Engineer: The target is cytochrome b pre-mRNA-processing protein 3 from Sphingomonadales.

Target sequence: MSILSRLFAKADPREAMRPLYNAIVMRGREPHWYAQGGVPDTLDGRFDMIAAILSFLLLRLEGKADHKQESVWLTEIFVEDMDGQLREIGIGDVIVGKHIGKMMSALGGRLTAYRSAVRGGEGLEDVLARNLYRGNPPRAEAMSHVVEGLTAFWEALGFAPAEALLEGRLP

Starting minibinder: MEEIIAVLIKAMLKGANTEEEFKEQQEMAKDMLEENGLDEKKFKDVFEKSYEKFKKKMEKKKKQ

A model of the two together, with the target as the first chain:
Amino acid sequence: MSILSRLFAKADPREAMRPLYNAIVMRGREPHWYAQGGVPDTLDGRFDMIAAILSFLLLRLEGKADHKQESVWLTEIFVEDMDGQLREIGIGDVIVGKHIGKMMSALGGRLTAYRSAVRGGEGLEDVLARNLYRGNPPRAEAMSHVVEGLTAFWEALGFAPAEALLEGRLP
Amino acid sequence: MEEIIAVLIKAMLKGANTEEEFKEQQEMAKDMLEENGLDEKKFKDVFEKSYEKFKKKMEKKKKQ
């Protein structure tokens, strides 16, 4: 952890997870998910893609490793970021609260679905059709692009040291 | 995992603006717990504290 990161973490300790959160967002914003993968480039589609990357990180940090606090902070930053993005586009307080509730419920269900996919319980393609494409899966080539990309990402996460990930160095 | 789910429950219930919405979001949160194989009783304090915050939010709106 750099000296600057330590100073920010002292004021708000969740900020220690900001580099990883930013890396997750940047990975989920990569144009190829949308152009080649057919993820809708809409508010919902961008949420779905970032939620998928976040889910894989949370699952990678899950288990007997002592990363519970970091996972909580990462999730809290995500919630705050979604709230802020909705307010930036002019959505009123009443509508923002309701929309955030639906988004967080969806994230909870997606954690279960992605866990099943990476542990062999359900096929990743089926999970994506439901959770990334919201029941409207793309052409087979586009689906294959995202399946292959996320499978490679999950495998790479398994080889990456947790400390590097926590510092924001995604494979 | 339970710690992450608690964050999500708090966020879901914070979004409610009426008693009816709170009840609806509470049921959604309970459904999410069932999907994750989690015992609702373990999150009783989270639901109770979230309701207390909701009531305080409603009291502030009345004063405005």

All structures and binding effects here are computed predictions, not measurements.

The first step is Val7Lys + Ala11Trp + Asn36Ala in the binder. Val7 rests against target Val72, Thr75 and Glu76, Ala11 meets target Val79, and Asn36 hydrogen-bonds to target Thr112. What happens?

Analyst: Predicted affinity is far lower, with no reliable binding pose. Charge or bulk on helix 1 may disrupt packing, but no single mutation can be blamed.

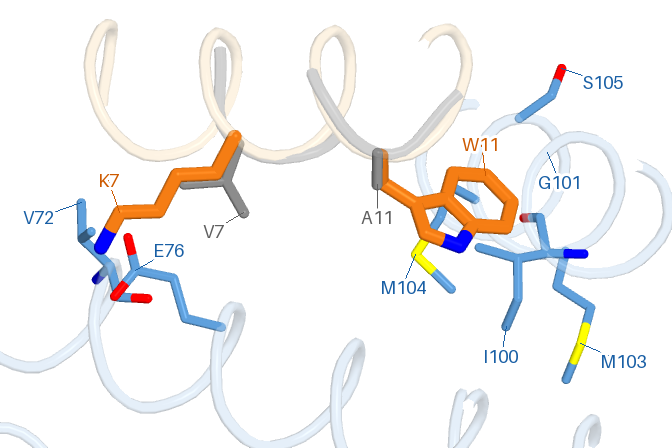
Ala11Trp + Val7Lys overlaid on the earlier pose near target Val72, Glu76 and Met104, with old side chains gray, new ones orange and target residues blue. Throughout, dashed lines are the polar contacts of just the one model drawn; a bond that most other predictions lack is treated as absent in the text.

Engineer: What about Gly15Ser + Leu33Ile? Gly15 grazes target Gly97, while Leu33 has no lasting contact.

Analyst: Predicted affinity is about the same, so the starting design stays. Ser15 hydrogen-bonds to the target's Gly97 backbone and meets its Ile100, without evident benefit.

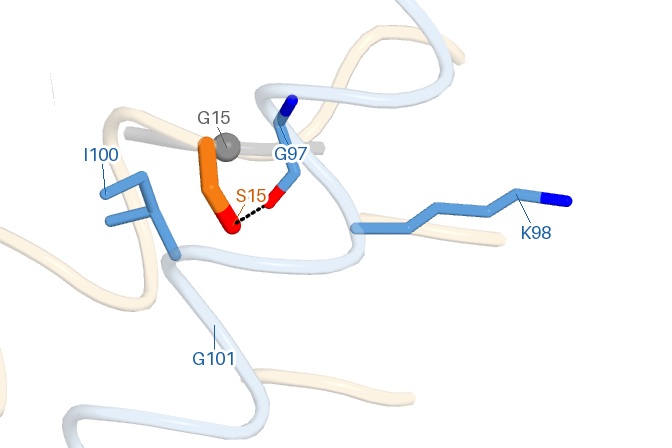
Gly15Ser near target Gly97 and Ile100.

Engineer: And Ala11Leu alone, at the contact with target Val79?

Analyst: It comes out far behind in the prediction. Leucine reaches target Val79 and Met104, but binder Val7 loses target Thr75 and Glu76. The extra bulk probably pushes helix 1 out of place.

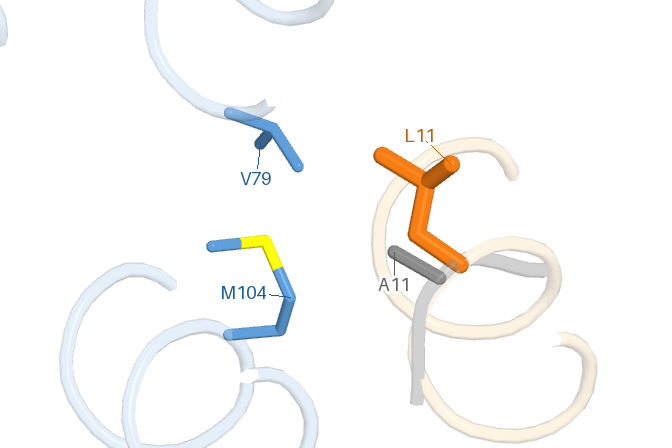
Ala11Leu beside target Val79 and Met104.

Engineer: Next is Ile4Leu + Ala11Gly + Glu35Asp. Ile4 sits against target Leu58, Ser71 and Thr75, and Ala11 against target Val79; Glu35 has no regular partner.

Analyst: This is expected to reduce affinity sharply, and no dependable pose emerges. Glycine may remove packing and loosen the helix, though its effect is not isolated.

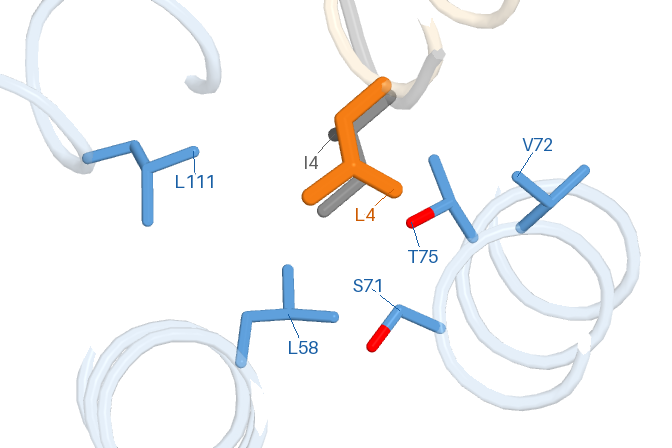
Ile4Leu among target Leu58, Ser71 and Thr75.

Engineer: How does Gln25Thr fare? This helix 2 glutamine only brushes target Lys98 and Gly101.

Analyst: Predicted affinity is lower. Threonine keeps no steady contact; its short, branched side chain may lack the reach or suit the helix less well.

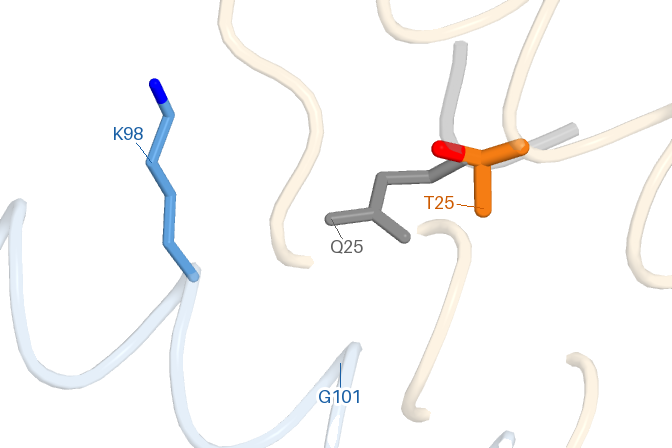
Gln25Thr near target Lys98 and Gly101.

Engineer: And Ile4Val + Asn17Tyr? Ile4 contacts target Leu58, Ser71 and Thr75, while loop residue Asn17 skims target Val94.

Analyst: The pair comes out ahead in the prediction and becomes the incumbent. Val4 keeps the same partners, and Tyr17 lies against target Asp93 and Val94. The ring's broader surface plausibly helps, though either mutation could contribute.

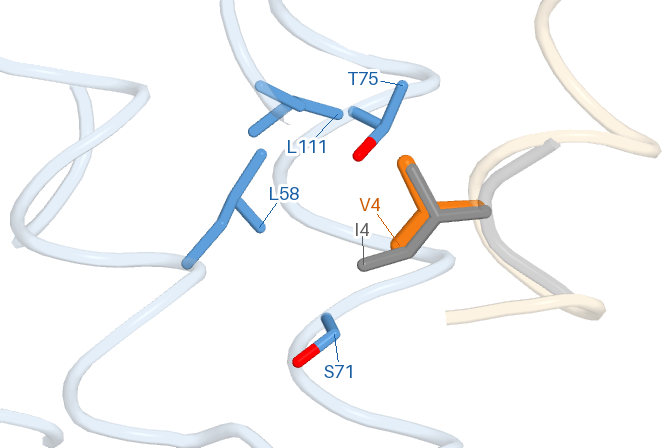
Ile4Val among target Leu58, Ser71 and Thr75.

Engineer: Consider Glu3Gln + Ile5Arg + Val7Ser. On the target, Glu3 touches Lys68 and Val72, Ile5 grazes Gly108, and Val7 covers Val72, Thr75 and Glu76.

Analyst: Predicted affinity is far lower than the incumbent's, and the binder cannot be placed with confidence. Making two hydrophobic positions polar probably undermines helix 1's binding face.

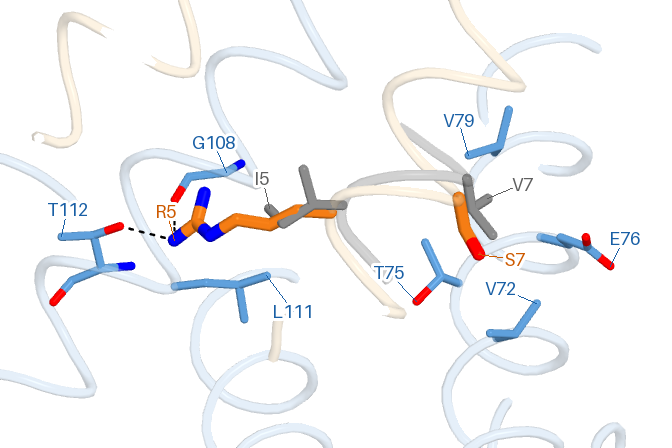
Val7Ser + Ile5Arg near target Val72, Thr75 and Gly108.

Engineer: What of Lys10Arg + Glu21Asp + Ser50Asn? Only Glu21 has a consistent contact, with target Lys98.

Analyst: The prediction is essentially level, so the incumbent stays. Asp21 forms a salt bridge with target Lys98, and Arg10 brushes target Glu76. Charge pairs may gain little where water competes for them.

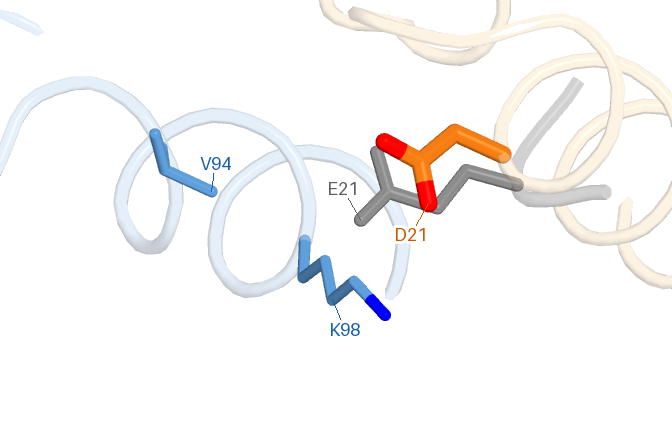
Glu21Asp near target Val94 and Lys98.

Engineer: And Val7Ser by itself, where valine meets target Val72, Thr75 and Glu76?

Analyst: It is expected to reduce affinity greatly. Serine hardly reaches those residues, although binder Leu8 picks up target Thr75. Valine's nonpolar bulk appears important here.

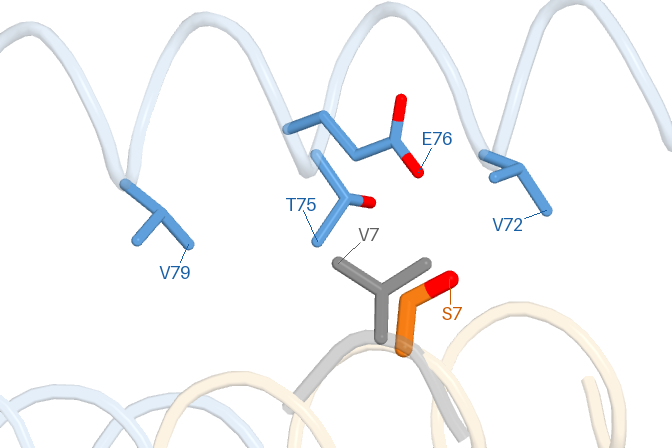
Val7Ser facing target Val72, Thr75 and Glu76.

Engineer: The next step is Val7Ser + Leu8Lys + Met28Asn. Val7 has those same partners, Leu8 lies on target Met104 and Leu107, and Met28 on target Lys102 and Ser105.

Analyst: It falls far behind in the prediction, without a trustworthy pose. Val7Ser could suffice to explain that, and burying lysine in a hydrophobic patch would likely add a penalty.

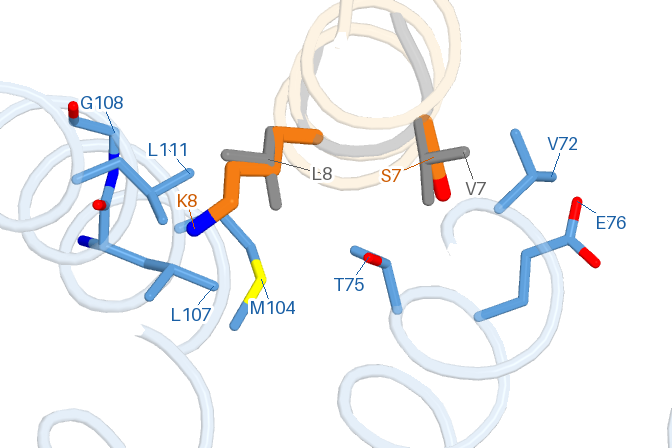
Leu8Lys + Val7Ser overlaid on the earlier pose near target Thr75, Met104 and Leu107.

Engineer: How about Ile5Gln + Asn36Arg? Ile5 skims target Gly108, and Asn36 hydrogen-bonds to target Thr112.

Analyst: Predicted affinity is much lower. The hydrogen bond disappears; Gln5 only grazes target Gly108 and Thr112, and Arg36 target Gly109 and Thr112. Binder Met12 and Met32 lose target Ser105 and Gly108 respectively, so the long arginine may be holding the surfaces apart.

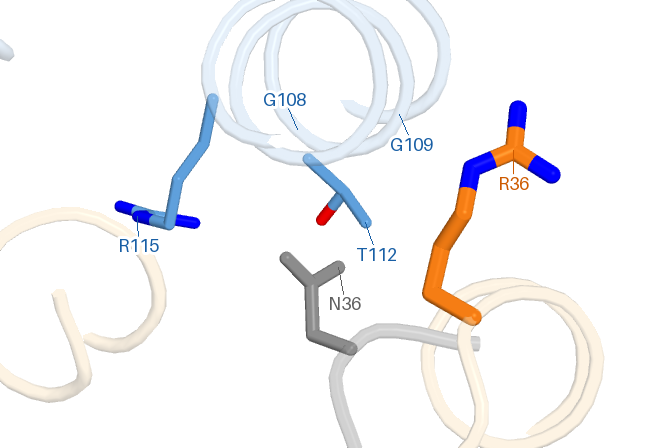
Asn36Arg near target Gly109 and Thr112.

Engineer: And Asn36Ala alone, at that same hydrogen bond to target Thr112?

Analyst: It is expected to enhance affinity, and joins Ile4Val + Asn17Tyr in the incumbent. Alanine nestles against target Thr112, while binder Val4 gains target Leu111 and binder Leu8 gains target Thr75. A closer fit seems worth more than the hydrogen bond.

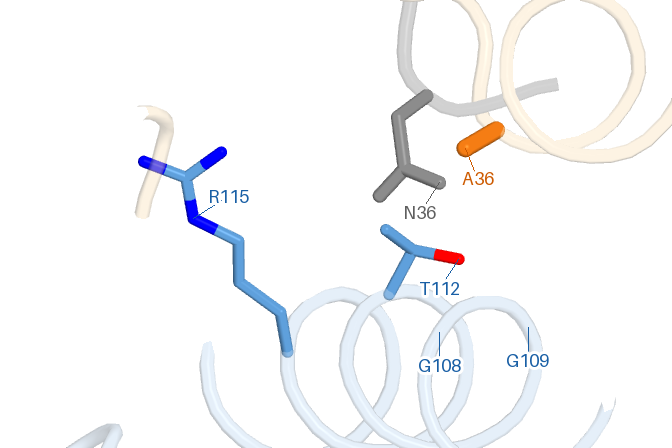
Asn36Ala near target Gly108 and Thr112.

Engineer: What does Gly15Ser do on this background, where glycine lightly touches target Gly97?

Analyst: Predicted affinity hardly moves, and the mutation is not kept. Serine again bonds to the target's Gly97 backbone, and binder Ala11 gains target Met104. The bond may merely repay the cost of shedding water.

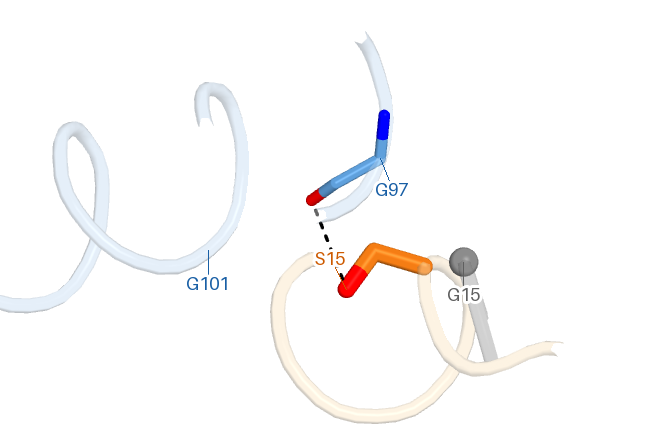
Gly15Ser beside target Gly97 and Gly101.

Engineer: And Met12Asn? This helix 1 methionine spans target Gly101, Met104 and Ser105.

Analyst: That comes out behind in the prediction. Asparagine retains only target Gly101, and binder Met28 loses target Ser105, although binder Ala11 gains target Met104. A short polar side chain probably covers this surface poorly.

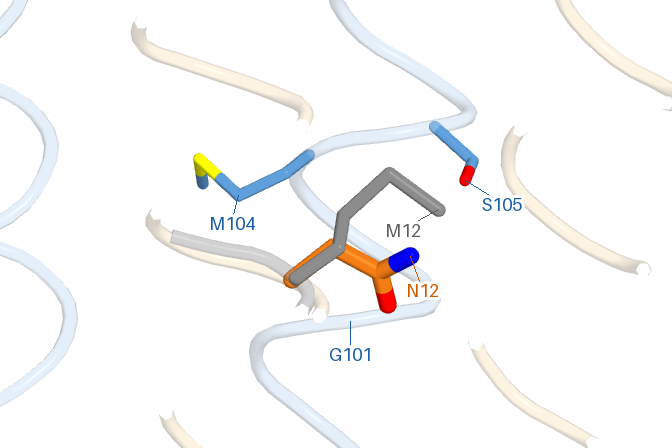
Met12Asn facing target Gly101, Met104 and Ser105.

Engineer: Next comes Gln25Met + Glu27Asp. Gln25 brushes target Lys98 and Gly101; Glu27 has no stable contact.

Analyst: Predicted affinity is far lower, and the pose is uncertain. The sparse original contacts do not explain such a drop, though aspartate might weaken helix 2.

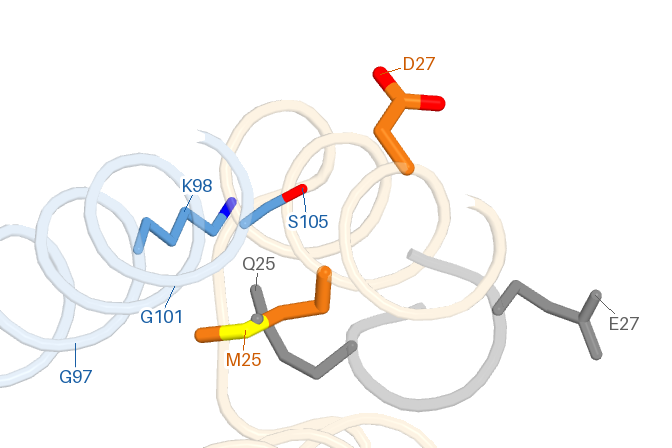
Gln25Met + Glu27Asp overlaid on the earlier pose near target Lys98 and Gly101.

Engineer: What about Met12Ile + Met28Trp? Met12 covers target Gly101, Met104 and Ser105, and Met28 meets target Lys102 and Ser105.

Analyst: The prediction is roughly a tie, leaving the incumbent in place. Ile12 keeps methionine's partners, suggesting another hydrophobic residue can serve, and Trp28 lies across target Lys98, Gly101 and Lys102. Binder Glu24 gains a salt bridge to target Lys98 and binder Ala11 reaches target Met104, but binder Val4 loses target Leu111. These shifts may cancel.

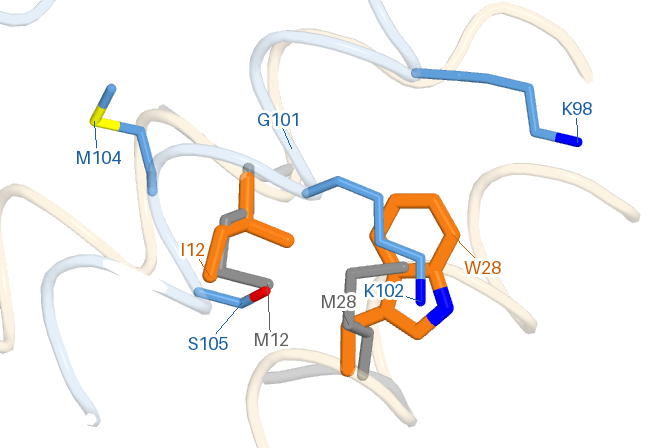
Met12Ile + Met28Trp near target Lys98, Gly101 and Met104.

Engineer: And Ile5Phe + Glu34Lys + Glu35Asn? Ile5 grazes target Gly108, and neither glutamate consistently touches the target.

Analyst: Predicted affinity is higher, making this the incumbent. Phe5 presses against target Gly108 and Leu111, Asn35 brushes target Thr112, and binder Met1 gains target Leu59. Binder Val4, Leu8 and Met28 lose target Leu111, Thr75 and Lys102 respectively. The ring plausibly fills the space over the glycine, but removing negative charge from helix 2 could also matter.

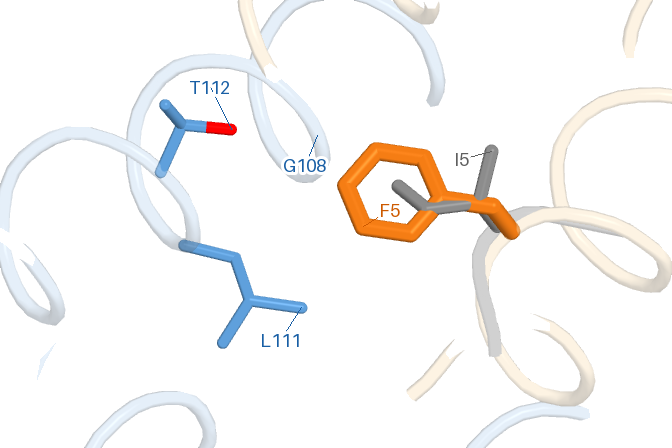
Ile5Phe beside target Gly108, Leu111 and Thr112.

Engineer: Which design is best overall?

Analyst: This incumbent, carrying Ile4Val + Ile5Phe + Asn17Tyr + Glu34Lys + Glu35Asn + Asn36Ala. Its predicted affinity is far higher than the starting design's, and its interface is modelled with confidence.

Final sequence: MEEVFAVLIKAMLKGAYTEEEFKEQQEMAKDMLKNAGLDEKKFKDVFEKSYEKFKKKMEKKKKQ

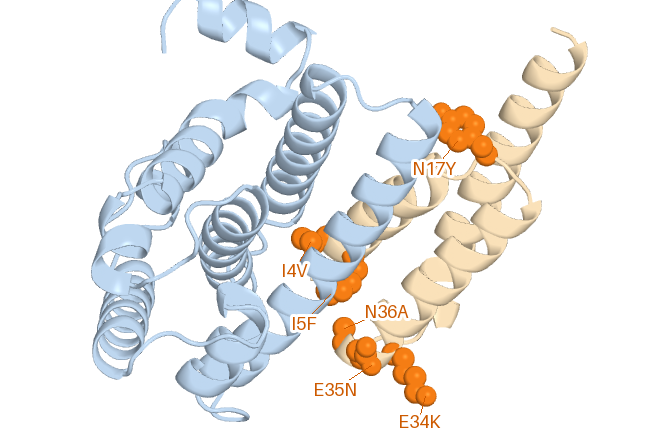
The final complex, with the target pale blue, the binder pale orange and the mutated side chains as orange spheres.

Engineer: So what does this target want from a binder?

Analyst: The predictions favor a closely fitted hydrophobic face on binder helix 1. That means valine at 4 and 7 around target Thr75, leucine at 8 against target Met104 and Leu107, alanine at 11 against target Val79, and methionine or perhaps isoleucine at 12. On helix 2, they favor a small alanine at 36 against target Thr112 and keeping glutamine at 25. Aromatic rings at 5 and 17 appear to extend the interface, although neither is tested alone.

They argue against polar replacements at 7 and 12, and probably 8, and against extra bulk at 11. Added hydrogen bonds and salt bridges bring no clear predicted gain here; nonpolar side chains of a fitting size seem to matter more.